Substitutions in a minibinder against a DUF3127 domain-containing protein

Target, DUF3127 domain-containing protein: MSMQVKGTLLQILKLESGVSKAGKEWKKQDFVIETNEQFPKKVCFTLFGDKISLIDGISEGTEIEVFFSLESRDFNGKWYHNINAWKIENAGAASSARNFPPEFTSGDIPPEPGDDSGNDLPF

Starting binder: SPEEAERQELIYETFSLLVDLIYEAAEKAGGKISEEEIESRFNYAYNILRHMSPSELRAMKEKVEEALAQ

Predicted complex (target, then binder):
Amino acid sequence: MSMQVKGTLLQILKLESGVSKAGKEWKKQDFVIETNEQFPKKVCFTLFGDKISLIDGISEGTEIEVFFSLESRDFNGKWYHNINAWKIENAGAASSARNFPPEFTSGDIPPEPGDDSGNDLPF
Amino acid sequence: SPEEAERQELIYETFSLLVDLIYEAAEKAGGKISEEEIESRFNYAYNILRHMSPSELRAMKEKVEEALAQ
């Protein structure tokens, strides 16, 4: 199942980064689109790690099509939702490009290891 | 504001510890956790932390430090 939405790139948010105690680098960058609907909506997507390059060279004001996955996880009785972009195309480009998502992109529950550290941790 | 700056610093500190925990879990799984699942867990962790108060963040940081010490 493919999930995509077209909109205008409104804002590329600040790149956030750090280095863990073990020396692992991490990077994330959010971006916001406004949909091309009768009543436009704003959608904020997250790019983590290497996927940040998906927004390279795309300026604010550009019409784009964002391909994404949705996933939710309960933490202490509250539901948290990830909107993860995995492909971005200029909306003016030909629509014949392939739209194959990565293997685990929508609705599928990935294998979970047996983790018995308790429910106090957010993963 | 000073409180928001402290909250942001706590988020980055706590998240950096969670990165280590998530990689430890992936190593114990012997390669059964994909890079995409690791990134998904990073996104969940960050999203949860960003909605926490400073006091909740301090408590989470202590829990993560305890988990890493084991």

All structures and outcomes here are computed, not measured, and real binding may differ.

1. Y12R on the binder: predicted binding up versus the starting design. In helix 1, Tyr12 hydrogen-bonds to target Glu16 and rests against target Trp26, whereas Arg12 only grazes target Ser17 and Trp26. Binder Ser34 gains a hydrogen bond to target Asp108. A positive charge near Glu16 may help, but the contacts do not clearly explain the gain. This variant becomes the template, the best design so far and the base for further substitutions.

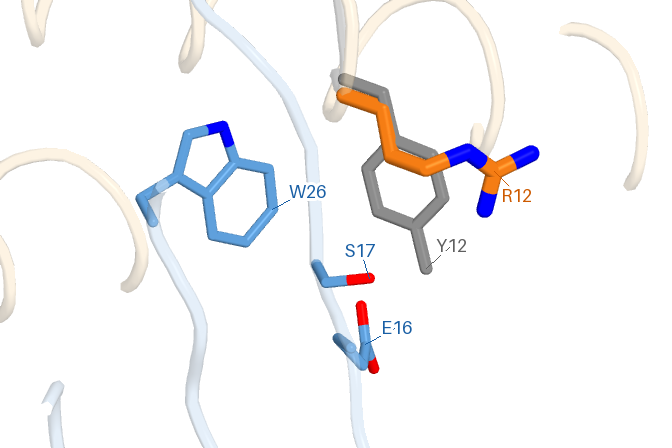
Y12R, with the old side chain gray, the new one orange and target Glu16, Ser17 and Trp26 blue. The close-ups each come from a single predicted structure, whose polar contacts are dashed; the text counts only contacts that most of the models share.

2. When introduced into the template, E36V and Y44I have no appreciable effect on predicted binding. Val36 touches target Pro102, as Glu36 does. Ile44 gives up the tyrosine's hydrogen bonds to the backbone of target Glu71 and Ser72 but still lies against both, along with Arg73 and Asn82. The template stays.

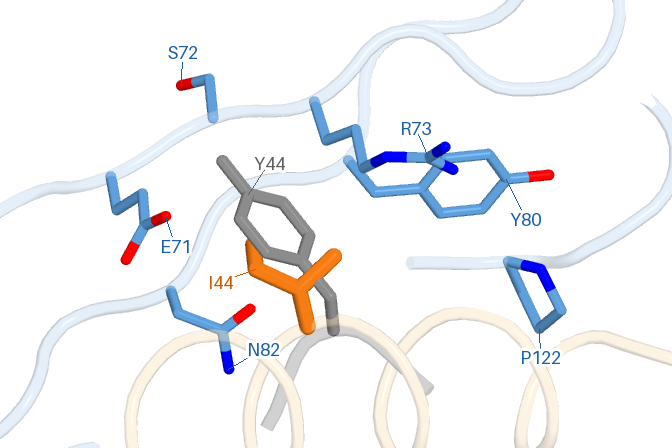
Y44I with target Glu71, Ser72, Arg73 and Asn82.

3. With the template as baseline, R41F, N43T, Y44L and I48F sharply lower predicted affinity. Thr43 hydrogen-bonds to target Asn82 instead of Asn84, and Leu44 loses target Glu71 and Ser72. Binder positions 18, 21, 41 and 48 all lose contact with the target's Pro122–Phe123 tail. Exposing that hydrophobic tail may be costly, though no single substitution can be blamed.

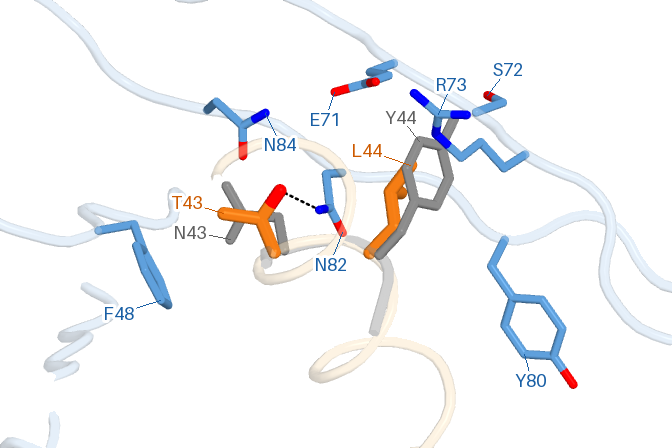
Y44L and N43T with target Phe48, Arg73, Asn82 and Asn84.

4. The D20N, L21F variant is predicted to bind far worse than the template. Binder Asp20 hydrogen-bonds to target Ser20 and the backbone of Lys21 and Ala22, while Asn20 keeps only the serine bond. A carboxylate plausibly suits this loop's backbone NH groups better than an amide does. Binder position 21 also moves from target Phe123 to Leu121, so either substitution could be responsible.

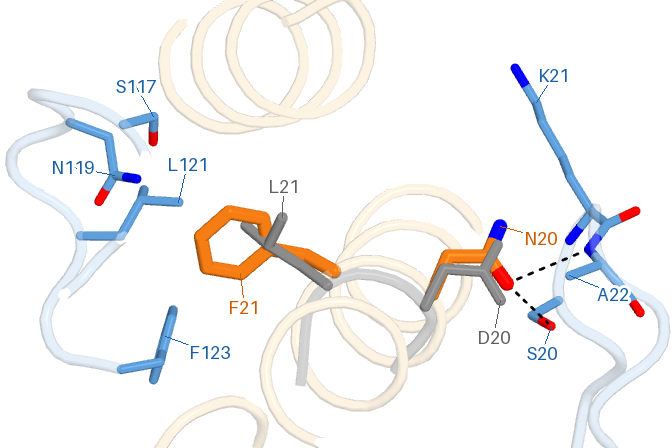
D20N and L21F with target Ser20, Lys21, Ala22, Leu121 and Phe123.

5. Y44T on the binder: predicted binding flat versus the template. Thr44 loses target Glu71 and Ser72, stays against Arg73 and hydrogen-bonds to Asn82. The new bond may offset the loss of the ring and its hydroxyl. The substitution is not kept.

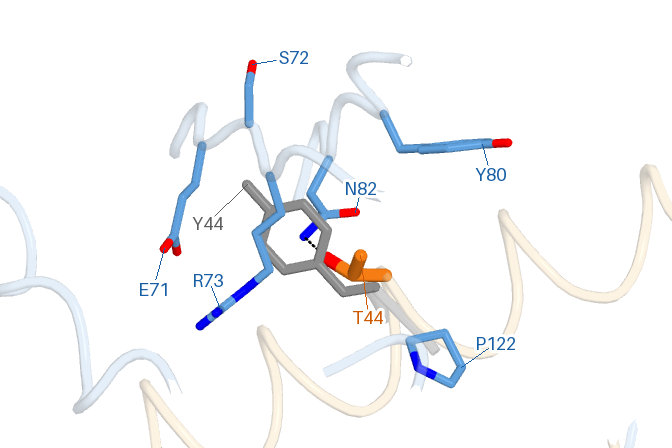
Y44T with target Glu71, Ser72, Arg73 and Asn82.

6. Introducing Y44F leaves modelled binding about the same. Without the hydroxyl, the bonds to the backbone of target Glu71 and Ser72 disappear, but the ring keeps its packing and adds target Tyr80 and His81. Those bonds appear dispensable, and the template is unchanged.

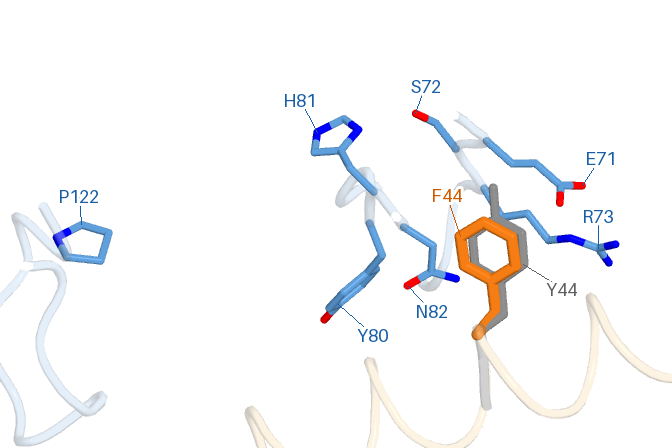
Y44F with target Glu71, Ser72, Tyr80 and His81.

7. Relative to the template, L18M, D20V, E39Q and Y46M greatly lower expected affinity. The binder cannot be placed reliably, so its new contacts are unknown. In the template, Leu18 covers the target's tail, Asp20 holds the target's Ser20 loop, Glu39 pairs with target Lys51, and Tyr46 meets target Trp26 and Lys28. Disturbing all these sites together may be too much.

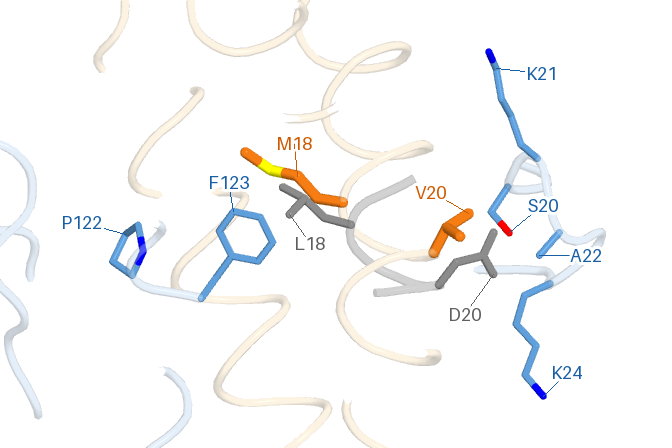
D20V and L18M with target Ser20, Lys21, Ala22, Pro122 and Phe123.

8. The L18Y, Y44T, S55P, K63E variant is computed to bind worse than the template. Tyr18 loses the leucine's contacts with target Pro122 and Phe123, and reversing the charge at binder position 63 removes a salt bridge to target Asp120. Binder position 55 has no stable target contact either way, and Y44T alone is neutral, so L18Y and K63E are the likelier causes.

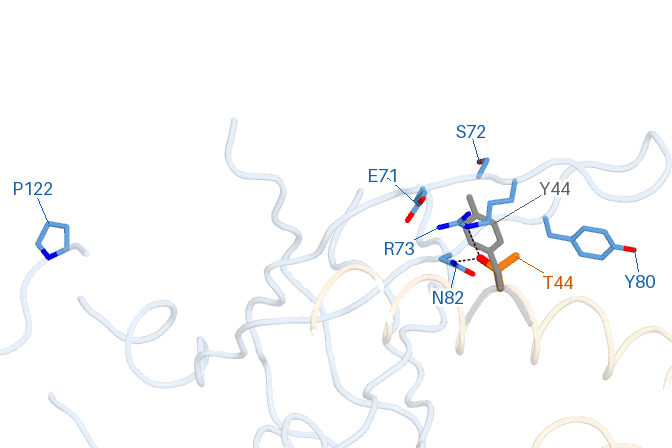
Y44T with target Glu71, Arg73, Tyr80 and Asn82.

9. F42L with Y44F: predicted binding level with the template. Leu42 sits against target Phe48 as the phenylalanine does, suggesting that this contact needs no aromatic ring. Phe44 again trades hydrogen bonds to the target backbone for packing against target Tyr80 and His81. Neither is carried forward.

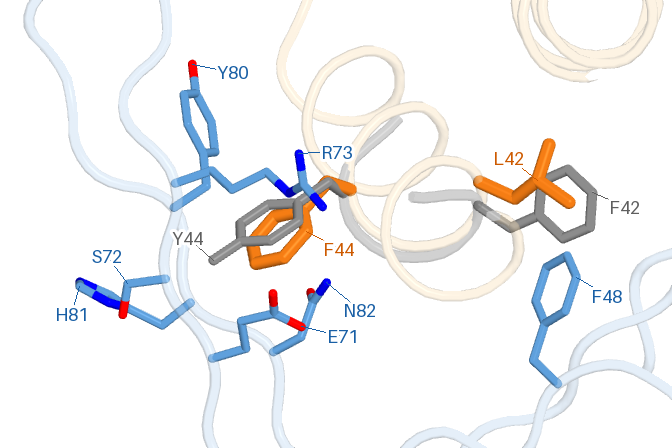
Y44F and F42L with target Phe48, Arg73, Tyr80 and His81.

10. When introduced together, D20S, E39K, Y46Q and I48V severely impair predicted binding. Of the aspartate's hydrogen bonds, binder Ser20 retains only the one to the backbone of target Ala22. Lys39 forms a salt bridge with target Asp50 in place of the glutamate's bridge to Lys51, and Gln46 loses target Trp26. Val48 keeps the isoleucine's partners, so the cost probably lies among the other substitutions.

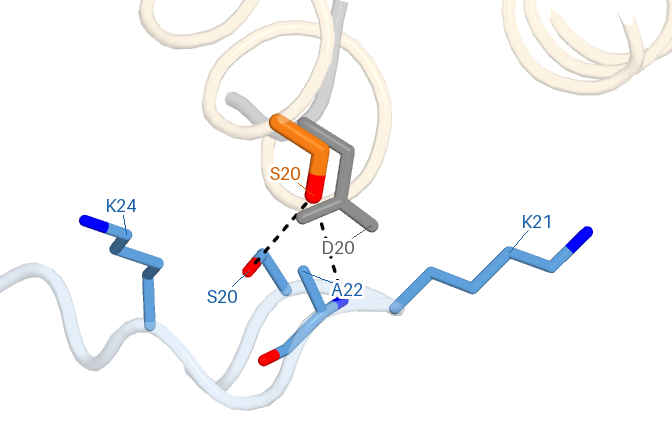
D20S with target Ser20, Lys21, Ala22 and Lys24.

11. Against the template, F15Y, R41V, Y44L and V64W lower computed affinity by a wide margin. Tyr15 keeps target Trp26 but loses Phe48. Val41 loses target Pro111 and Phe123 and only brushes Arg73. Leu44 preserves the tyrosine's packing, and Trp64 finds no stable target partner. Binder Leu18 and Leu21 also lose contacts with the target's tail, which may contribute as in variant 3.

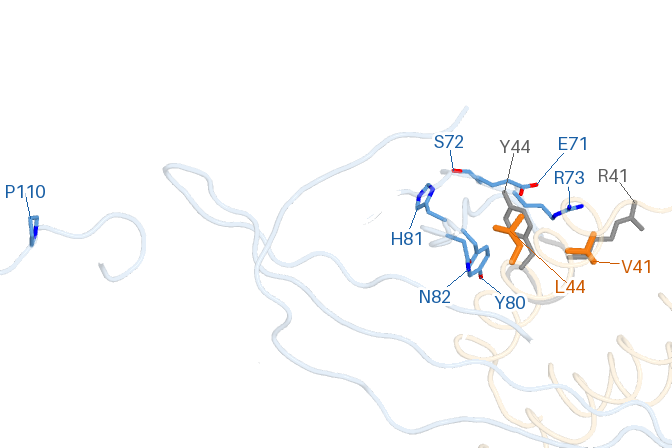
Y44L and R41V with target Glu71, Arg73, Asn82 and Pro110.

12. The I33W, N43S variant is predicted to bind better than the template. In a binder loop, Trp33 reaches target Pro110, where Ile33 makes no lasting contact. In helix 2, Ser43 keeps the asparagine's contact with target Phe48 and hydrogen bond to Asn84, and also fits against Asn82. Added packing at either site could explain the gain. Both substitutions enter the template.

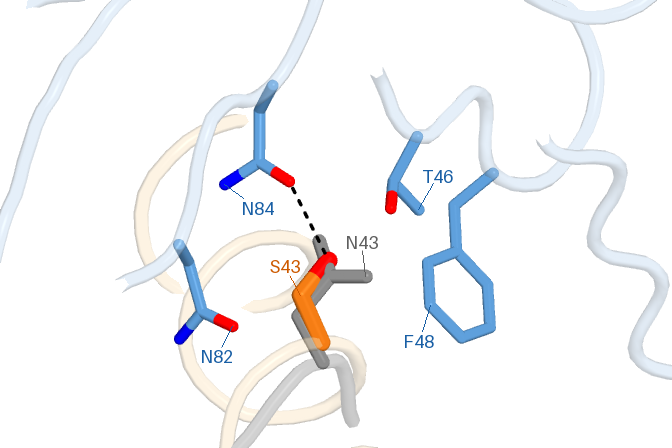
N43S with target Thr46, Phe48, Asn82 and Asn84.

13. E36N on the binder: modelled binding flat versus the new template. Position 36 exchanges packing against target Pro102 for a hydrogen bond to target Lys51, apparently an even trade. The template keeps Glu36.

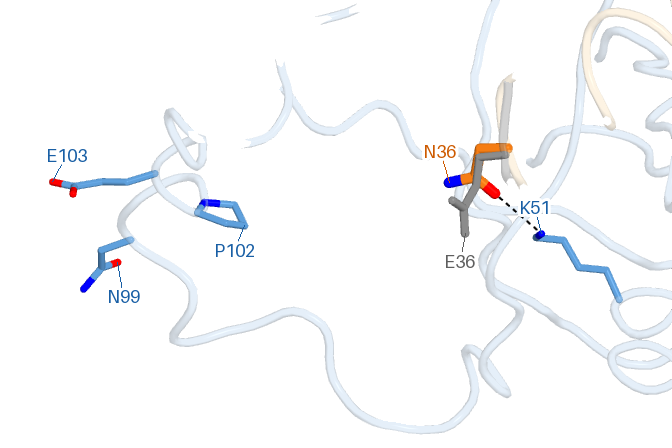
E36N with target Lys51 and Pro102.

14. Placed in the template, W33M, R41Y, Y44I and K63R impair predicted binding. Met33 loses target Pro110, Tyr41 keeps only target Arg73, and Ile44 leaves target Glu71 and Ser72. Arg63, although still positive, loses the salt bridge to target Asp120. The binder also shifts on the target and sheds tail contacts, so the cause is hard to localize.

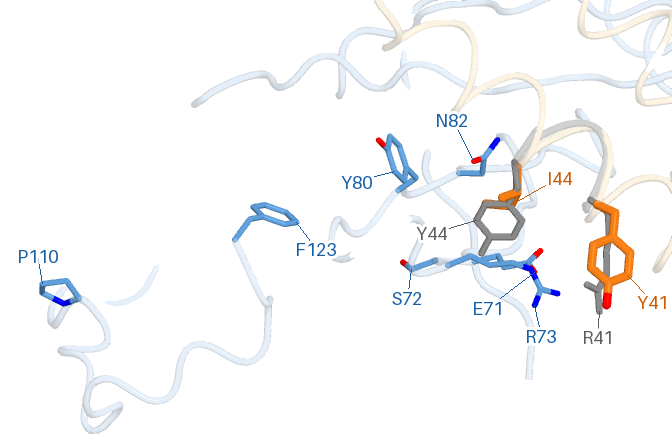
Y44I and R41Y with target Arg73, Asn82, Pro110 and Phe123.

15. With the template as baseline, E39D, F42Y, Y44T and Y46W raise predicted affinity. Asp39 preserves the salt bridge to target Lys51, and Tyr42 stays on target Phe48. Thr44 hydrogen-bonds to target Arg73 and Asn82, while the larger Trp46 adds target Glu16 to Trp26 and Lys28. Target Phe123 loses binder Leu18 and Leu21 but gains Thr44 and Ala45. Binder Ser40 adds backbone bonds to target Arg73 and Asn82. Helix 2 seems to seat more closely, though no substitution is isolated as the cause. All four enter the template.

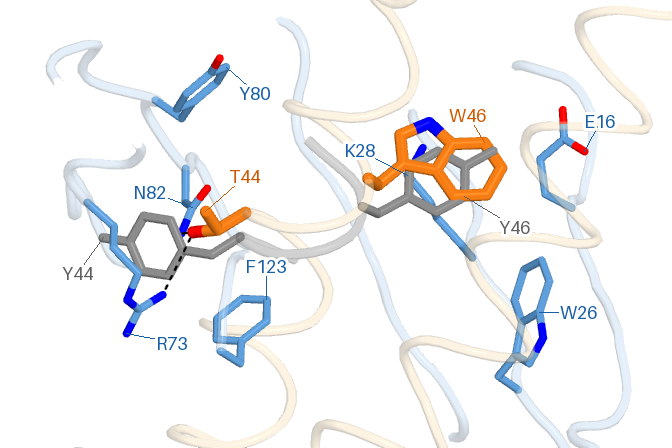
Y44T and Y46W with target Glu16, Trp26, Lys28, Arg73, Asn82 and Phe123.

16. The E36N, R41Y variant is predicted to bind about as well as the template. Asn36 again hydrogen-bonds to target Lys51, which loses its salt bridge to binder Glu35. Tyr41 removes a like charge beside target Arg73, keeps Phe123, touches Pro113 and bonds to the backbone of Pro111. Gains and losses may cancel, and the template stays.

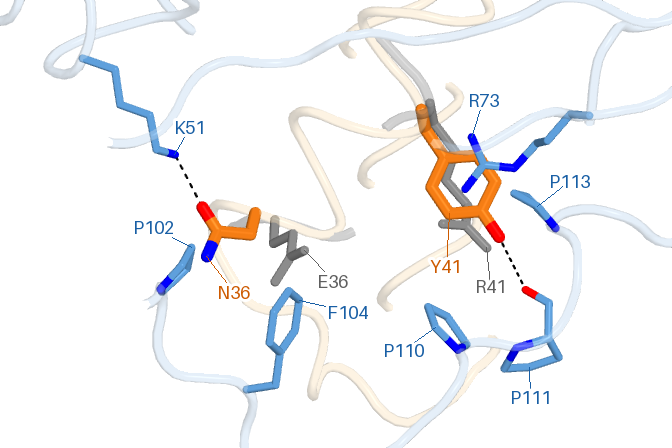
R41Y and E36N with target Lys51, Arg73, Pro111 and Pro113.

The best design overall is variant 15, carrying Y12R, I33W, E39D, F42Y, N43S, Y44T and Y46W. Its interface is confidently modelled, and it is predicted to bind far better than the starting binder.

Final binder: SPEEAERQELIRETFSLLVDLIYEAAEKAGGKWSEEEIDSRYSTAWNILRHMSPSELRAMKEKVEEALAQ

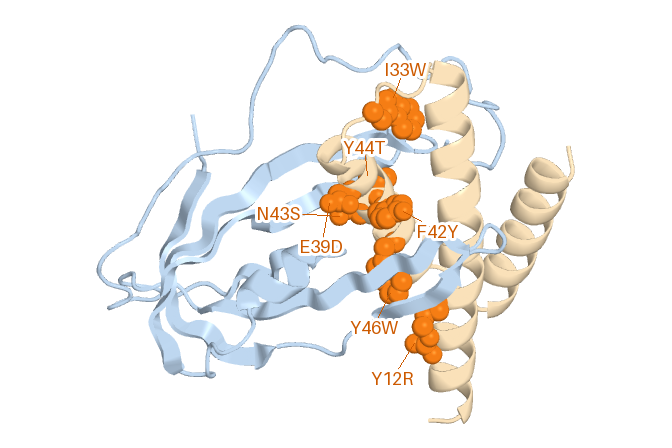
The final complex, with the target pale blue, the binder pale orange and side chains that differ from the start as orange spheres.

On binder helix 1, the predictions favor Asp20 for hydrogen bonding to the target's Ser20–Ala22 segment, and hydrophobic Phe15 and Val19 against target Trp26. They also favor Arg12, which pairs with target Glu16 in the final model.

On helix 2, they favor an acid at 39 facing target Lys51, a leucine or aromatic at 42 on target Phe48, and a large aromatic at 46 by target Trp26. Small hydroxyl side chains at 43 and 44 suit target Asn82 and Asn84, although 44 also accepts aromatics and isoleucine. Binder Ser43 is favored jointly with Trp33 in the preceding loop.

The target's tail is best covered by hydrophobic binder residues at 18, 21, 22, 48 and 60, with Lys63 pairing with target Asp120. Binder position 41 accommodates arginine or tyrosine in models where it still reaches target Phe123. The changes to avoid are replacing binder Asp20 or Lys63 and stripping tail contacts without compensation. Each accompanies weaker predicted binding, though always in variants with several substitutions.